# A helical minibinder on an EpsF homolog

The starting design is a 94-residue minibinder whose three helices lie against a probable glucosyltransferase, an EpsF homolog from Geomicrobium (possibly a single domain of it).

Target sequence: MILVVLGTQELPFTRLLEQVNNLKEKGVIEEEIIVQNGHTPADQFAHLNATPFFSYDEMSELYDQASVIISHGGTGSLITGIKKNKPVIAVARLSQHGEHNDDHQTEIVAQFKETEHIIASDSLEEDIKRAFAGFKPAPYESGQTQIITMIRNYINNI

Starting binder: QYEQFEGTRLSDLTPEERRIFVSLLRTIANVWDDPNAVPADLTREKVEEDFKAMRPFFWALFKENGLSKKKRRELMLDAEAHVDRIAELIDERN

The two are predicted to dock like this:
Amino acid sequence: MILVVLGTQELPFTRLLEQVNNLKEKGVIEEEIIVQNGHTPADQFAHLNATPFFSYDEMSELYDQASVIISHGGTGSLITGIKKNKPVIAVARLSQHGEHNDDHQTEIVAQFKETEHIIASDSLEEDIKRAFAGFKPAPYESGQTQIITMIRNYINNI
Amino acid sequence: QYEQFEGTRLSDLTPEERRIFVSLLRTIANVWDDPNAVPADLTREKVEEDFKAMRPFFWALFKENGLSKKKRRELMLDAEAHVDRIAELIDERN
């Protein structure tokens, strides 16, 4: 199963849904596709099974079931797949297409690409083939404990 | 992208900025310990706006704790992902 994650931003990301739907129609994608489409209308796409929002636990289960994740460039969505050692293909929302108010997602995607955690999308068809050919994401080391320690030390010493 | 923050120091915080930063830091740490610790009056817009405004001071916090630029970049991503998680918890409450 391929999980497609658009996030919860109010601006539409129709461009990604169009690409995924076309690849399913062409038979490039043979897997079942489940889409978390958020605020992006998806009813026009005949090959997509879309649900606007899932609960946290439902999303976690979908991530676990996915063989490949195709995600917008939201840091939370990307890290969730990375921590589960899933192949993640990131497609940044772009301000020039009205998909985001700025281009911050391109910065996020570039950082995870540089550390070899994700596939930064250039050609979605080729990126999907690479993901199924056995792309192995670099291990992700959580900084949570280190950040909490620095926060508490700062607060206690001001 | 973070190079523009390199000149920022924690001592640059004004009293009002420090109140905002400390409040945000408490929320981040407390919600990591307990997802139910999200303040009842905190909105998604507020936490996202505060994090965006305080990004230079998160960088300064990591820098002043002696972390390499590479490690600081990694921790900025972790912090941002946790803010996204807090925003999701706020949405589920509503």

Binder helices 1 and 2 meet the target's C-terminal helix, along I147, M150, I151 and Y154. Helix 3 runs across a more polar surface that includes target T75, H104 and Y140. Nothing here is measured in a laboratory: structures and outcomes alike come from a computational model. Each design is built from, and compared with, the best so far, called the working design.

## Along the target's C-terminal helix

The first design carries L67Q/E88D. Binder L67, in a loop, rests on target M150, while E88 in helix 3 has no consistent partner. The pair may render the binder more potent at binding the target, and it becomes the working design. Q67 still lies on M150, D88 grazes target T8, and binder R85 gains a hydrogen bond to target Y56. Neither swap can be credited alone.

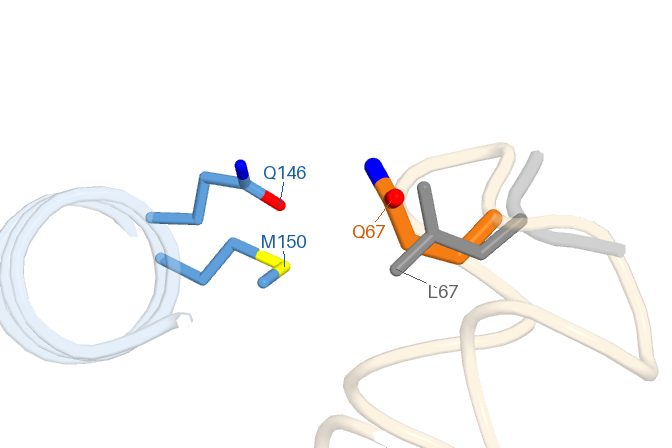
L67Q beside target Q146 and M150, with the old side chain gray, the new one orange and target residues blue. Throughout, dashed lines are the polar contacts of just the one model drawn; the text counts only contacts that most of the models share.

F21L replaces a helix 1 ring that leans on target Y154. From what the model says, it likely has no effect on binding, and F21 stays. Leucine reaches the same tyrosine, which suggests that this contact needs hydrophobic surface more than aromaticity.

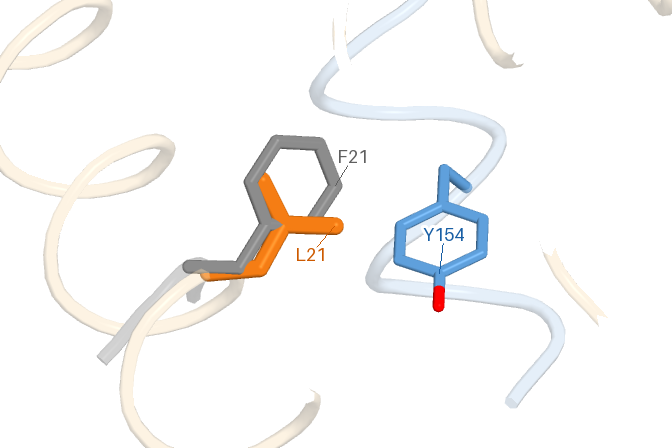
F21L with target Y154.

In L61F/Q67M, the helix 2 leucine touches target M150 and Y154, and the loop glutamine touches M150. Should both swaps be made, recognition of the target is expected to continue essentially unaltered, so neither is kept. F61 extends to I151, but M67 only brushes Q146 and M150. A gain and a loss may cancel, or the patch may already be adequately covered.

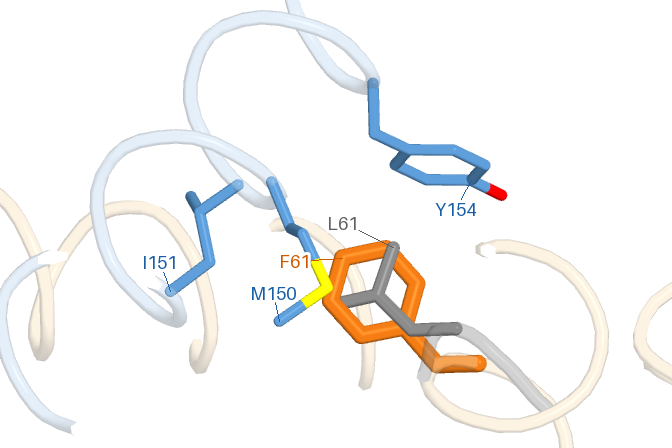
L61F among target M150, I151 and Y154.

L75E alters a helix 3 residue that sits against target G143 and I147. Applied to this binder, it is predicted to be strongly detrimental to binding and is discarded. Glutamate still meets I147 but loses G143, and binder I28 lets go of target I151. The likely cost is that of stripping water from a carboxylate in a nonpolar spot with no countercharge.

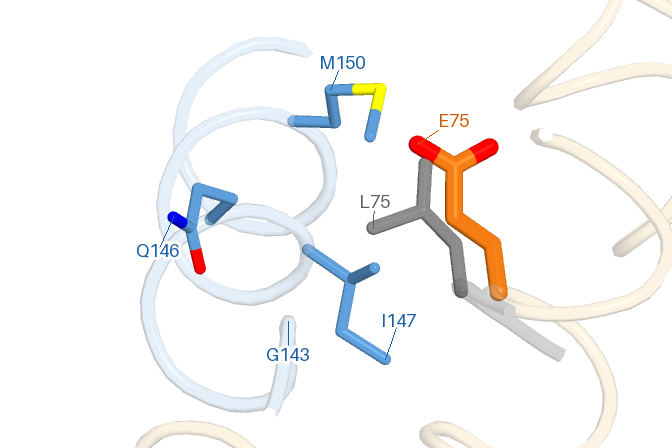
L75E near target G143, Q146, I147 and M150.

W32Y changes a helix 1 tryptophan that hydrogen-bonds to target Q144 and covers Q144, I147 and I148. The swap may leave the binder about as potent as the working design, which retains W32. Tyrosine keeps I148 and hydrogen-bonds to T145, while binder D78 and H82 pick up Q144. These new contacts plausibly compensate for the smaller ring.

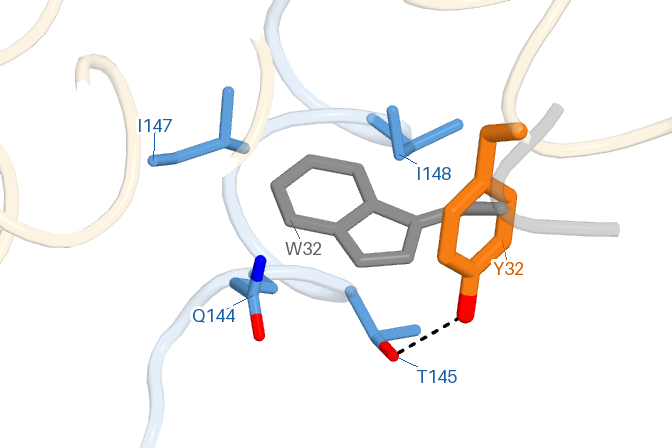
W32Y with target Q144, T145, I147 and I148.

## Facing target T75 and H104

Binder E80, in helix 3, lies against target T75 and H104 and hydrogen-bonds to the histidine. From what the model says, E80Q likely diminishes binding greatly, and it is dropped. Q80 loses H104 and hardly reaches T75. Since glutamine is nearly the same size as glutamate, the loss points to the carboxylate, a strong hydrogen-bond acceptor that would also be attracted to a protonated histidine.

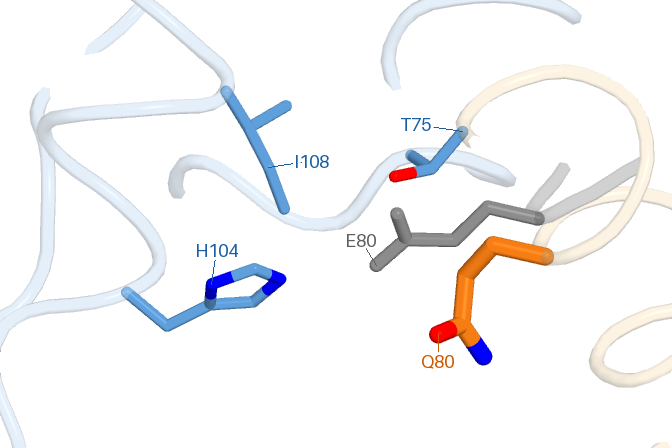
E80Q with target T75, H104 and I108.

L13S/E80W changes the same glutamate along with a loop leucine that only skims target Y154. Should these swaps be made, recognition is expected to deteriorate, so the working design stands. S13 has no lasting contact. W80 lies on target H104 and I108, and its backbone hydrogen-bonds to T75, but the bond to H104 is gone. Added surface probably fails to replace the acid, though L13S may share the blame.

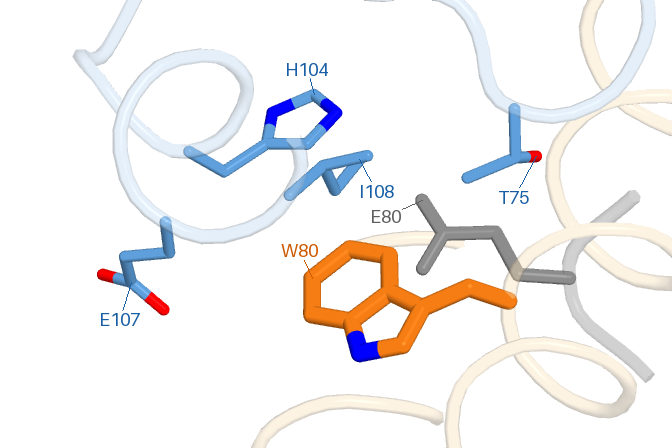
E80W with target T75, H104, E107 and I108.

E80M/D84H replaces both the partner of target H104 and a nearby aspartate that hydrogen-bonds to the backbone of target T75 and G76. Applied to this binder, the pair is predicted to be severely detrimental and is set aside. M80 turns to target Q111 and F112, while H84 hydrogen-bonds to T75 and touches I108. Backbone amides near a helix's start suit a carboxylate, so both acids may be missed, but their shares cannot be separated.

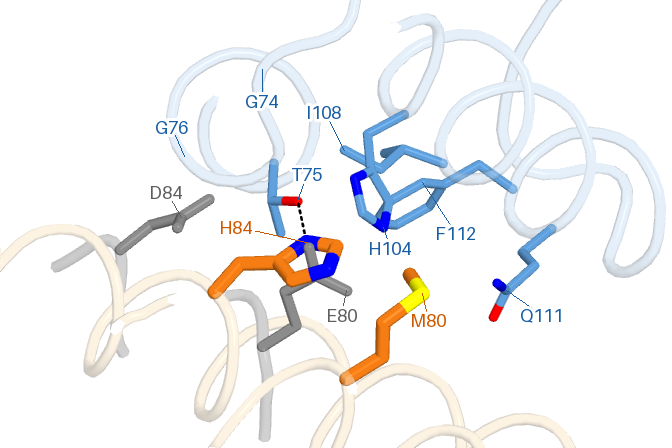
E80M/D84H with target T75, G76, H104, I108, Q111 and F112.

## Around the rim

A29S adds a hydroxyl to a helix 1 alanine in marginal contact with target I151 and R152. It may leave the binder no more or less potent than the working design, and A29 remains. Serine hydrogen-bonds to R152 through both side chain and backbone. Such bonds may bring little net gain where water can offer the same.

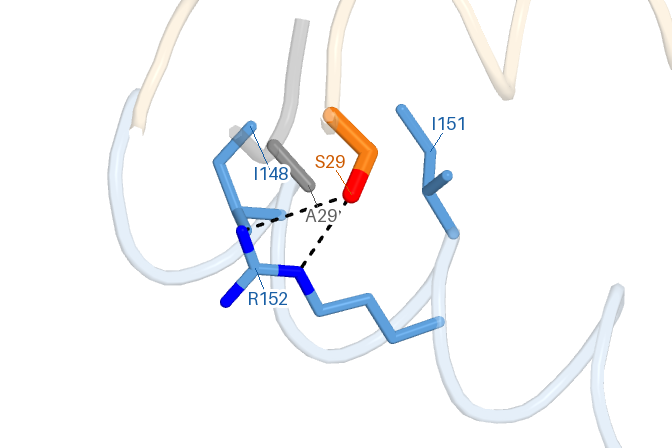
A29S near target I148, I151 and R152.

Q1N shortens the binder's first residue, which makes only glancing contact with target E107. From what the model says, it likely diminishes binding, and it is not adopted. Asparagine is just as loosely engaged. Elsewhere, binder R73 releases target Q111 and binder D84 no longer rests on target G76, but the contacts at the swap itself do not explain the decline.

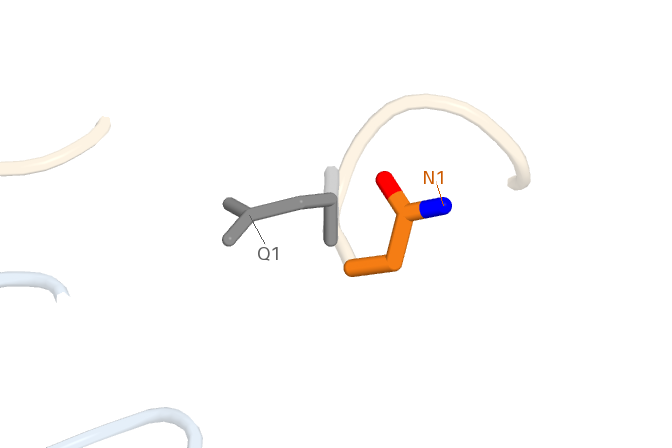
Q1N, with no target residue close enough to be drawn.

R85N removes a helix 3 arginine that lies along target Y56 and hydrogen-bonds to it. Should it be made, recognition is expected to continue much as before, and R85 is retained. Asparagine scarcely reaches target Y56 or G76, so the arginine's contact appears dispensable. Binder R73 again leaves Q111, which makes that loss a doubtful explanation for the Q1N result.

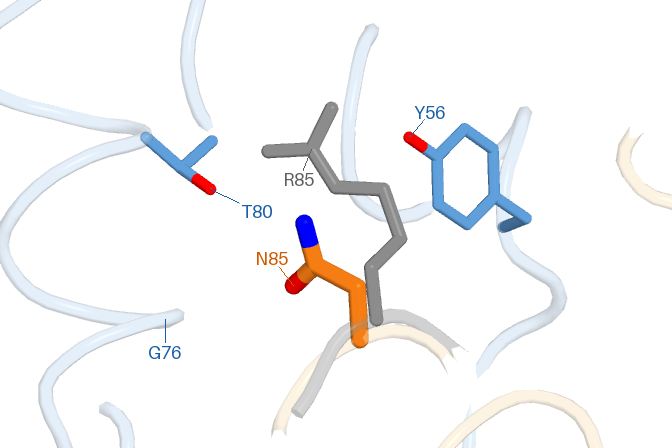
R85N near target Y56, G76 and T80.

## Helix 3 and its polar neighbors

E74Q neutralizes a binder glutamate that only grazes target Q111 and Y140. Applied to this binder, it is predicted to be beneficial for binding, and it joins the working design. Q74 settles on Y140 and hydrogen-bonds to the backbone of target E141, while binder D78 closes on target S142 and G143. An amide can donate hydrogen bonds as well as accept them, and removing a negative charge near E141 may also help.

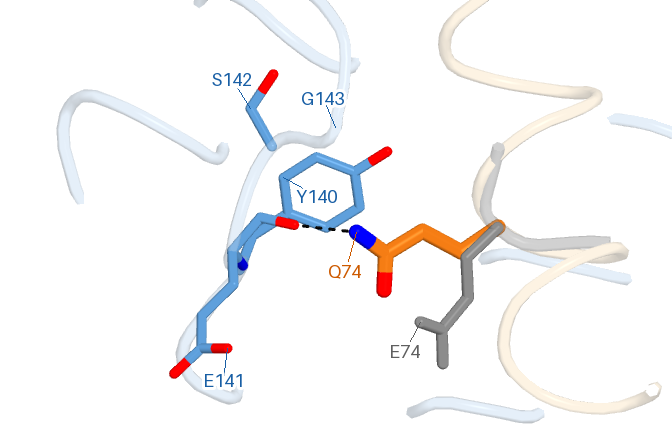
E74Q beside target Y140, E141, S142 and G143.

E80D shortens the acid that now touches target T75, H104 and I108 and hydrogen-bonds to H104. It may render the binder more potent than the working design, and it is carried forward. D80 gives up I108 but hydrogen-bonds to both T75 and H104, and binder A81 moves onto T75. The shorter, less flexible side chain probably places the carboxylate better. This fits the predicted losses in every design that removes the acid here.

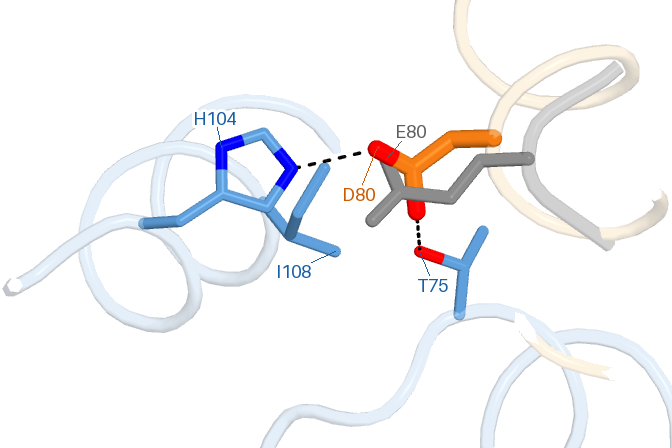
E80D with target T75, H104 and I108.

In L10R/D78E, the loop leucine rests on target Y154. The helix 3 aspartate lies along target S142, G143 and Q144, hydrogen-bonding to Y140 and the G143 backbone. From what the model says, the pair likely diminishes binding, and neither swap is kept. R10 still meets Y154. E78 keeps those hydrogen bonds, adds one to S142 and forms a salt bridge with target K83, but loses its close fit against G143 and Q144. That looser fit or the new charge beside Y154 could be responsible.

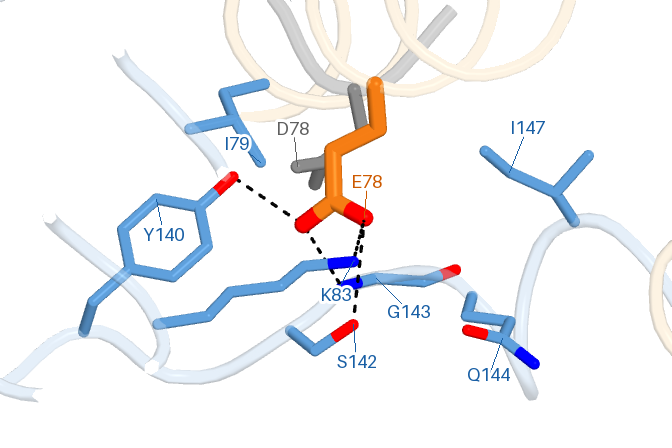
D78E with target K83, Y140, S142, G143 and Q144.

## Opposite target R152

D33E lengthens the helix 1 aspartate that forms a salt bridge with target R152. Should it be made, recognition is expected to deteriorate sharply, so D33 stays. The salt bridge survives, while binder W32, R44 and L61 lose target T145, Q9 and M150 respectively, and other contacts appear. The longer side chain may force the binder to reseat, although the contacts do not clearly account for so large a drop.

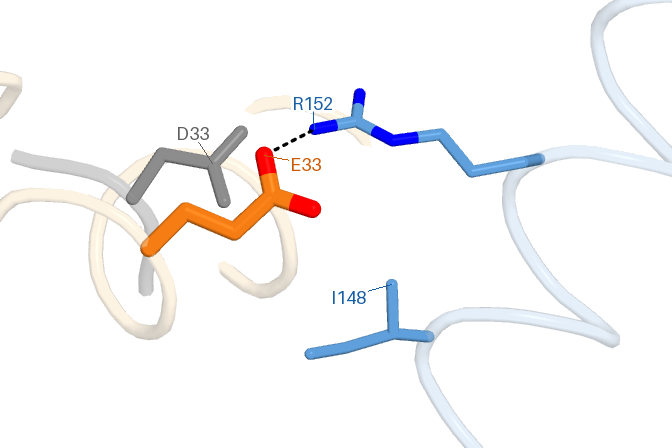
D33E with target I148 and R152, the old binder overlaid on the new pose.

## What the target asks of a binder

The best design overall carries L67Q/E74Q/E80D/E88D. Its interface is modelled with confidence, and it is predicted to bind far better than the starting design.

Final binder: QYEQFEGTRLSDLTPEERRIFVSLLRTIANVWDDPNAVPADLTREKVEEDFKAMRPFFWALFKENGQSKKKRRQLMLDADAHVDRIADLIDERN

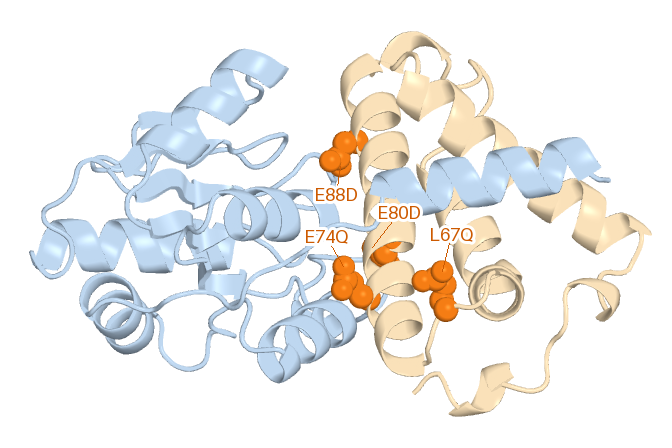
The final complex, with the target pale blue, the binder pale orange and side chains that differ from the start as orange spheres.

The predictions favor a hydrophobic face against the target's C-terminal helix, supplied by binder L10, F21, L25, I28, W32, L61, F62 and L75, though not all of these are probed by swaps. Leucine at 21 and tyrosine at 32 are tolerated, whereas a negative charge at 75, beside target I147, is strongly disfavored.

The polar sites appear more exacting. The model prefers a short acid at binder position 80 for target T75 and H104, aspartate at 33 for target R152, and a neutral amide at 74 for target Y140 and the E141 backbone. D78 and D84, which bind target backbone, are reasonable to keep, as are Q67 and D88, although the evidence for each comes from paired swaps. Q1 is also preferred over asparagine, for no evident reason.

Extra contacts alone, as with A29S, bring no predicted benefit. The changes to avoid most are removing the acid at 80, putting one at 75, and lengthening the one at 33, even though its salt bridge persists.